The target is an IS110 family transposase from Rhodobacterales: MNTVSPERVIGIDVSRDWLDIHCLPGGERFRLPNAPEGHAQAVTMARRQGALVCFEATGGQEWRLWAALDAAEIVTRQLPPAQIKAFAASRGTRAKTDRIDAELIARFMVFRPDAGRSHPAGKVRGLRA

The starting nanobody, numbered sequentially along its chain: QVQLVETGGGLVQAGGSLRLSCAASGRTSRINTMAWFRQAPGTEREFVALINRGGSTDYADSVKGRFVISRDNDKNMAYLQMNSLKSEDTAIYYCGANFLVGDSPLTSRDYYLYWGQGTQVTVSS

Folding the sequences together gives this model.
Amino acid sequence: MNTVSPERVIGIDVSRDWLDIHCLPGGERFRLPNAPEGHAQAVTMARRQGALVCFEATGGQEWRLWAALDAAEIVTRQLPPAQIKAFAASRGTRAKTDRIDAELIARFMVFRPDAGRSHPAGKVRGLRA
Amino acid sequence: QVQLVETGGGLVQAGGSLRLSCAASGRTSRINTMAWFRQAPGTEREFVALINRGGSTDYADSVKGRFVISRDNDKNMAYLQMNSLKSEDTAIYYCGANFLVGDSPLTSRDYYLYWGQGTQVTVSS
Repeated sequence: MNTVSPERVIGIDVSRDWLDIHCLPGGERFRLPNAPEGHAQAVTMARRQGALVCFEATGGQEWRLWAALDAAEIVTRQLPPAQIKAFAASRGTRAKTDRIDAELIARFMVFRPDAGRSHPAGKVRGLRA
Repeated sequence: QVQLVETGGGLVQAGGSLRLSCAASGRTSRINTMAWFRQAPGTEREFVALINRGGSTDYADSVKGRFVISRDNDKNMAYLQMNSLKSEDTAIYYCGANFLVGDSPLTSRDYYLYWGQGTQVTVSS
């Protein structure tokens, strides 16, 4: 178990139709459909990079992606939007925009490696193992 | 699902030309980027060229000016015209495909979900 920041992070800004993706440390940016084919691509990218995948709580739009990542045993974090906004303000970017984007999500995860929560099914899976 | 099949490989003399084809079948309507990678013995699969649905292209420095990628969206085909071939171009050439992505170059093999079986290109002196 690593006790400090993950070496590779994929931040995902989830919307109804799209996944906007920011990879760290490389800074690569992508867009995928929020659909099974996009979820499969995200799983492949995360596995190949050995990356932790994170996204903000969106009230349901992230659930299918999250389930796909968890089924593939990708380490995930669902992050609280309020903490991400506070992080943005502390970096001197506050009040410029209300939007949380994929880069901000990824950088917050690096800043707060213990933030967020794991997938509920993964929690049960860990107890049974 | 998407299936990719490469054709057009073979043996060619240095300075010669070959044209590779990649046929995509299955659920192809959402493919955005098609690309060619290659792998020589003892090396990792390396980027050669890519083309997105809108026709934008990118090339590895080692093939710029010699290779031309094109695609036919209606036929779900991508082509790689390889001119002025050199012995160092000898490799298995793989076609790769992925779904739409933004403004970052898609030159890492990690960005491709689907792959063909590959076609051998051998350049003799």

Every structure and outcome here is a computational prediction, judged at the binding interface, and none has been measured.

## Design 1: Leu100Lys

Our first template is the starting nanobody, and Leu100Lys, in its CDR3 loop, is predicted to be damaging. A hydrophobic side chain becomes a positive one, but neither version has a reliable placement on the target, so we have no contacts to explain the result.

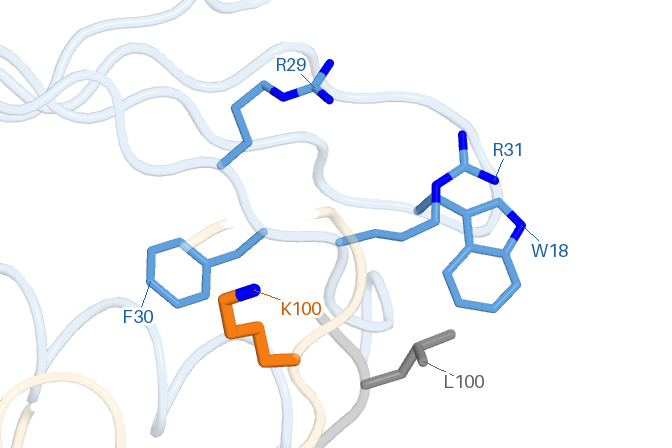
Leu100Lys near target Trp18, Arg29, Phe30 and Arg31, with the old side chain gray, the new one orange and the target's residues blue. Throughout, dashed lines are the polar contacts of just the one model drawn; the text counts only contacts that most of the models share.

## Design 2: Leu113Tyr

Further along CDR3, Leu113Tyr gives what is expected to be a weaker binder. Tyrosine brings a larger ring and a hydroxyl, yet how the nanobody sits remains uncertain. We keep leucine.

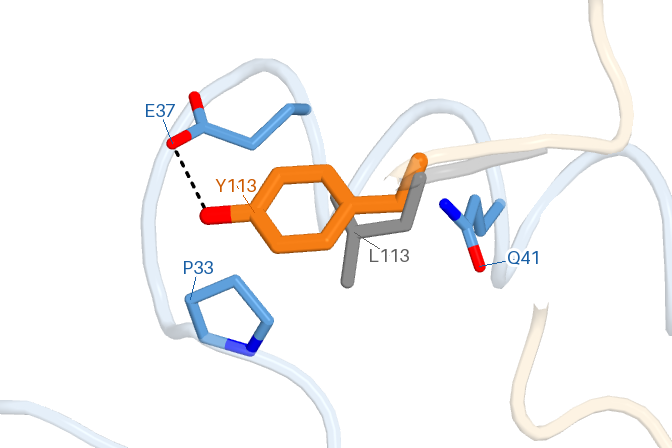
Leu113Tyr near target Pro33, Glu37 and Gln41, with the old binder laid onto the new pose.

## Design 3: Gly102Glu

Gly102Glu is predicted to be damaging. It adds a negative charge to CDR3 and restricts the backbone, and with no dependable pose we cannot separate those effects.

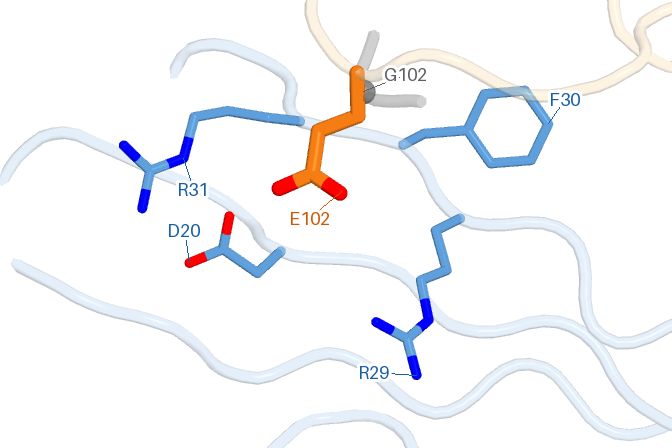
Gly102Glu beside target Asp20, Arg29, Phe30 and Arg31.

## Design 4: Asn98Tyr

With Asn98Tyr, we expect a weaker binder than the template. Trading a small amide for an aromatic ring near the start of CDR3 leaves the docking unresolved.

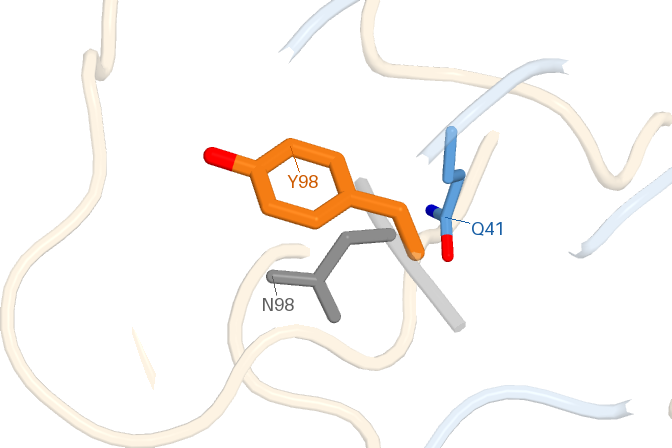
Asn98Tyr and target Gln41.

## Design 5: Tyr111Gly

The substitution Tyr111Gly is predicted to be damaging. It removes an entire CDR3 side chain and loosens the backbone, though we cannot point to any particular contact being lost.

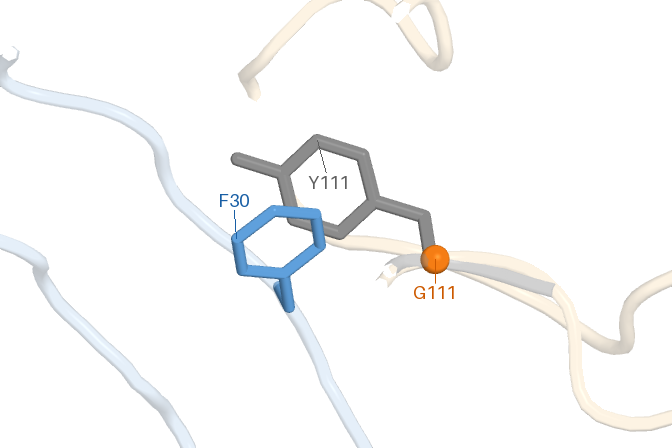
Tyr111Gly near target Phe30, with the old binder laid onto the new pose.

## Design 6: Gly102Tyr

Back at position 102, Gly102Tyr is expected to make a weaker binder. This side chain is uncharged and aromatic, and the model still finds no convincing way to dock.

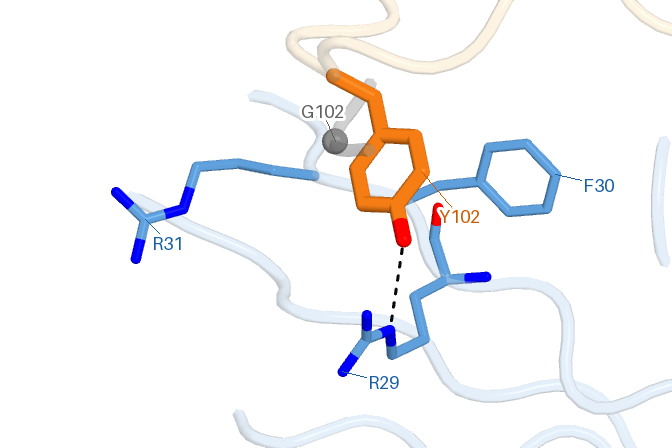
Gly102Tyr beside target Arg29, Phe30 and Arg31.

## Design 7: Gly102Trp

For Gly102Trp, the predicted effect is damaging. Tryptophan offers the largest ring surface available, but no trustworthy interface forms around it.

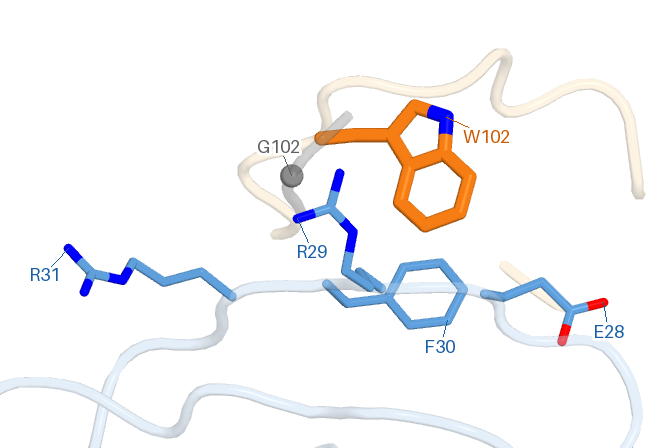
Gly102Trp alongside target Glu28, Arg29, Phe30 and Arg31.

## Design 8: Gly102Phe

Gly102Phe is also expected to yield a weaker binder, again without a settled pose. Since an acid and all three aromatics fall short, the loop may need glycine's small size or flexibility here. Gly102 stays.

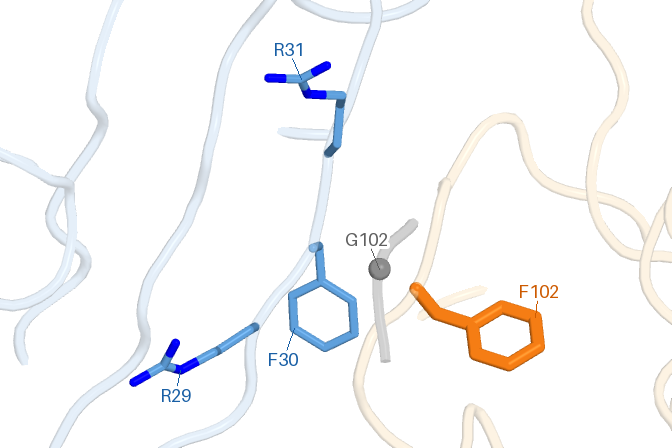
Gly102Phe next to target Arg29, Phe30 and Arg31.

## Design 9: Val101Arg

Val101Arg is predicted to be tolerated, leaving us about level with the template. We do see a contact: the backbone of this CDR3 residue hydrogen bonds to the backbone of target Arg31. That bond does not use the arginine side chain, and the substitution is not carried forward.

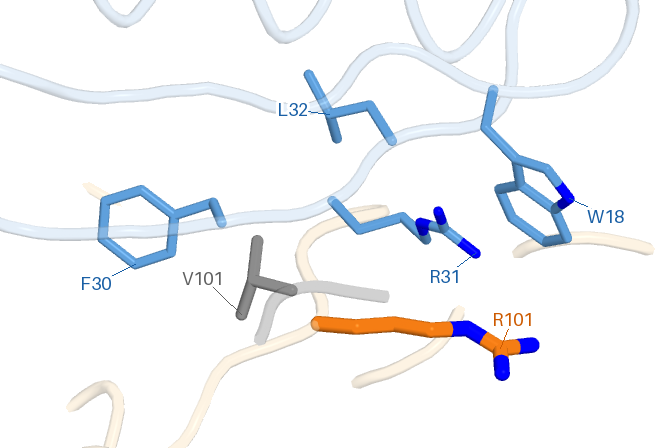
Val101Arg with target Trp18, Phe30, Arg31 and Leu32.

## Design 10: Leu106Arg

Putting Leu106Arg into CDR3 is predicted to be damaging. A long, charged side chain replaces a hydrophobic one, but both placements are too uncertain to tell us why it matters. The starting nanobody remains our template.

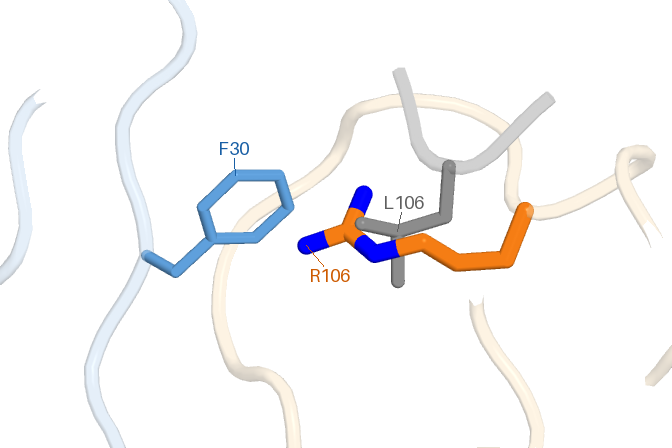
Leu106Arg and target Phe30.

## Design 11: Phe99Tyr/Tyr111His

The CDR3 pair Phe99Tyr/Tyr111His is expected to be a far stronger binder, and it becomes the template. Where we had no reliable pose, we now have a defined interface. Binder Tyr99 rests against target Glu37, and its backbone hydrogen bonds to target Gln41. Binder His111 hydrogen bonds to target Glu28, leans on Phe30, and reaches Gln41 through its backbone.

Histidine plausibly suits this spot because its compact ring can both lie against an aromatic residue and donate a hydrogen bond to an acid. The substitutions arrive together, though, so this design cannot divide the credit.

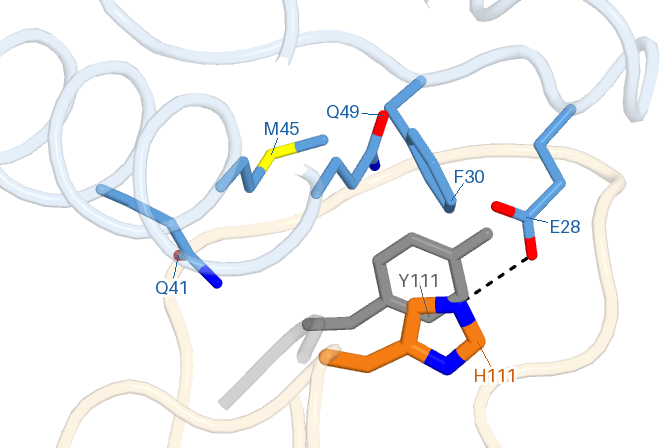
Tyr111His among target Glu28, Phe30, Gln41, Met45 and Gln49.

## Design 12: Ser104Thr/His111Phe

Ser104Thr/His111Phe is predicted to be severely damaging. In the template, CDR3's Ser104 nestles against target Glu28 and Phe30 and hydrogen bonds to the backbone of Arg29, while His111 engages Glu28, Phe30 and Gln41. After the change, the pose is no longer credible.

Threonine's extra methyl may crowd the target strand, and phenylalanine's ring cannot donate a hydrogen bond to Glu28. Either or both could be responsible, and we keep neither.

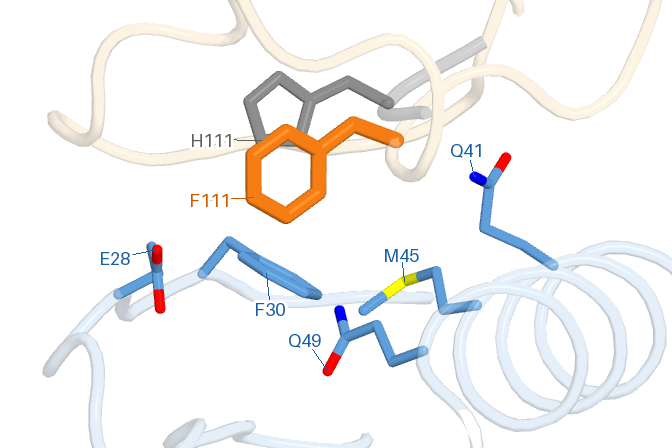
His111Phe among target Glu28, Phe30, Gln41, Met45 and Gln49.

## Design 13: Asp110Glu

Asp110Glu is predicted to be advantageous, and we carry it forward. This CDR3 residue keeps its backbone hydrogen bond to Arg48, on the target's helix, but no longer presses against that arginine. Elsewhere, the backbone of binder Leu100 gains a hydrogen bond to target Gln41, and that of binder Arg109 loses one to Arg48.

A longer acid might reach the positive Arg48 more comfortably, but this mixed exchange of contacts does not clearly explain the gain.

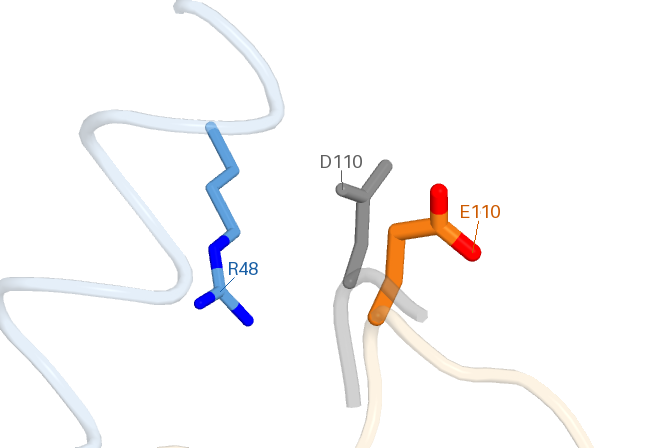
Asp110Glu and target Arg48.

## Design 14: Val101Ser

With Val101Ser, the nanobody is expected to be a stronger binder, and this is our new template. Serine makes the same backbone-to-backbone hydrogen bond with target Arg31 as valine, so look at its neighbors. Binder Asp103 and Ser104 now both pair their backbones with that of target Arg29, and Ser104 picks up contact with Glu28. In exchange, Leu100 loses its hydrogen bond to Gln41, and Asp103 stops resting on Arg29.

A small, unbranched side chain may let CDR3 line up more closely along the target strand. Arginine's neutral result, in the starting nanobody, suggests that merely removing valine is not enough.

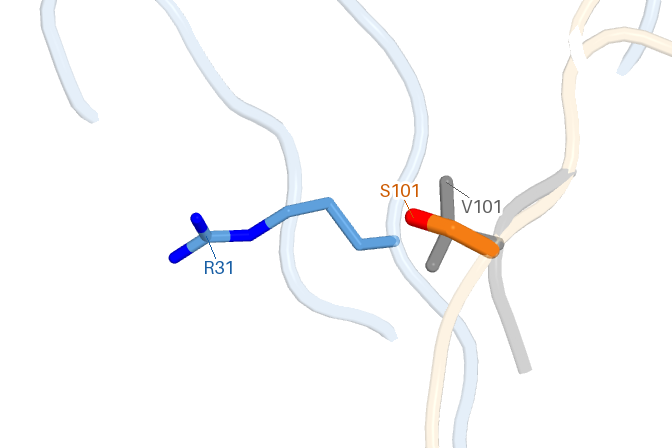
Val101Ser and target Arg31.

## Design 15: Arg30Met

In CDR1, Arg30Met is predicted to be tolerated, with essentially no net change. Binder Arg30 lies across target Pro33, Ala35 and Glu37 and forms a salt bridge with Glu37. Methionine covers the same residues without the bridge, while binder Glu110 gains packing against target Arg48. A long side chain may therefore matter more here than a charge. The template keeps arginine.

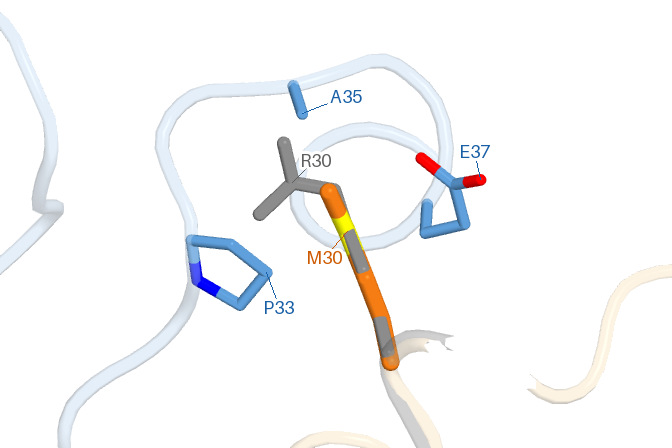
Arg30Met with target Pro33, Ala35 and Glu37.

## Design 16: His111Tyr

Restoring the original residue with His111Tyr gives an expected weaker binder. Tyrosine retains the contact with target Phe30 and the backbone hydrogen bond to Gln41, but the hydrogen bond to Glu28 disappears. This design isolates position 111, and it suggests that histidine contributes by placing a donor at the right distance from that acid. His111 stays.

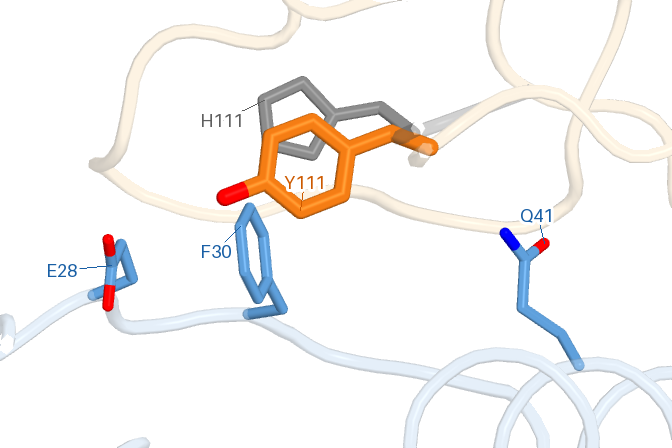
His111Tyr with target Glu28, Phe30 and Gln41.

## Design 17: Leu106Arg

On the current template, Leu106Arg is predicted to be highly damaging. Binder Leu106 sits against target Phe30, and with arginine the whole placement becomes unreliable. The likely reason is that this aromatic patch prefers a hydrophobic partner, which also fits the setback in design 10. We retain leucine.

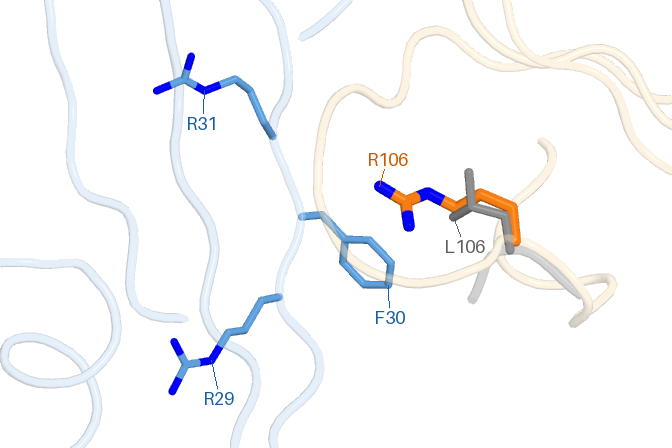
Leu106Arg near target Arg29, Phe30 and Arg31, with the variant laid onto the earlier design's pose.

## Design 18: Tyr112Glu

Tyr112Glu is expected to be a much weaker binder, so we leave it behind. In CDR3, Tyr112 hydrogen bonds to target Arg48 through its backbone, and with glutamate no dependable pose remains. Glutamate could make that same bond, so the contact alone does not explain the loss. Perhaps the ring supports the loop's shape.

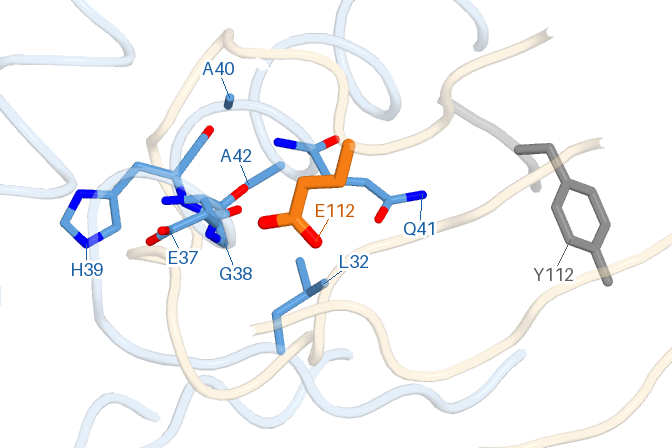
Tyr112Glu with target Leu32 and Glu37 through Ala42, the variant laid onto the earlier design's pose.

## What this target wants

The best overall is design 14, carrying Phe99Tyr/Val101Ser/Asp110Glu/Tyr111His. It has a confidently modelled interface and is expected to be a far stronger binder than the starting nanobody.

Its sequence is: QVQLVETGGGLVQAGGSLRLSCAASGRTSRINTMAWFRQAPGTEREFVALINRGGSTDYADSVKGRFVISRDNDKNMAYLQMNSLKSEDTAIYYCGANYLSGDSPLTSREHYLYWGQGTQVTVSS

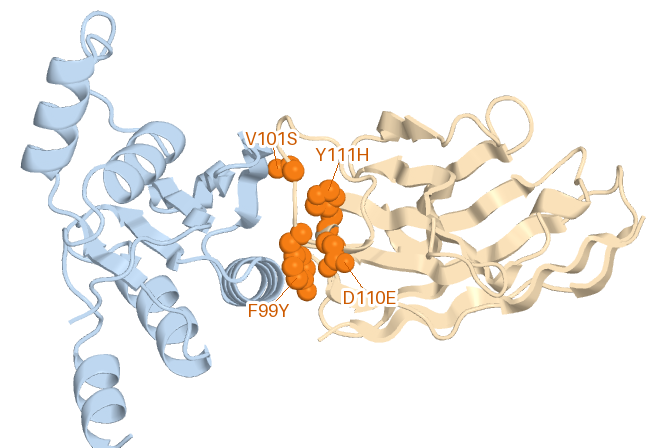
The final complex, with the target pale blue, the binder pale orange and side chains that differ from the start as orange spheres.

The predictions favor a CDR3 that runs along the target's strand and also grips the neighboring helix. On the strand, binder Ser101 pairs its backbone with target Arg31, and Asp103 and Ser104 do so with Arg29. Small residues appear to suit this stretch: serine at 101 and 104, glycine at 102. Around target Phe30, the models favor leucines at binder positions 100 and 106, and histidine at 111, which also reaches Glu28.

On the helix, target Gln41 hydrogen bonds to the backbones of binder Tyr99 and His111, while binder Leu113 lies against Gln41 and Thr44. Target Arg48 holds the backbones of binder Glu110 and Tyr112 and, in the final model, forms a salt bridge with Glu110. Target Glu37 meets Tyr99 and forms salt bridges with CDR1's Arg27 and Arg30, although methionine serves about as well at 30.

The predictions argue against positive charges at binder positions 100 and 106, bulky or acidic residues at 102, tyrosine at 98 or 113, glutamate at 112, and giving up histidine at 111. The evidence at 98, 100, 102 and 113 is less firm, because it comes only from designs without a reliable pose.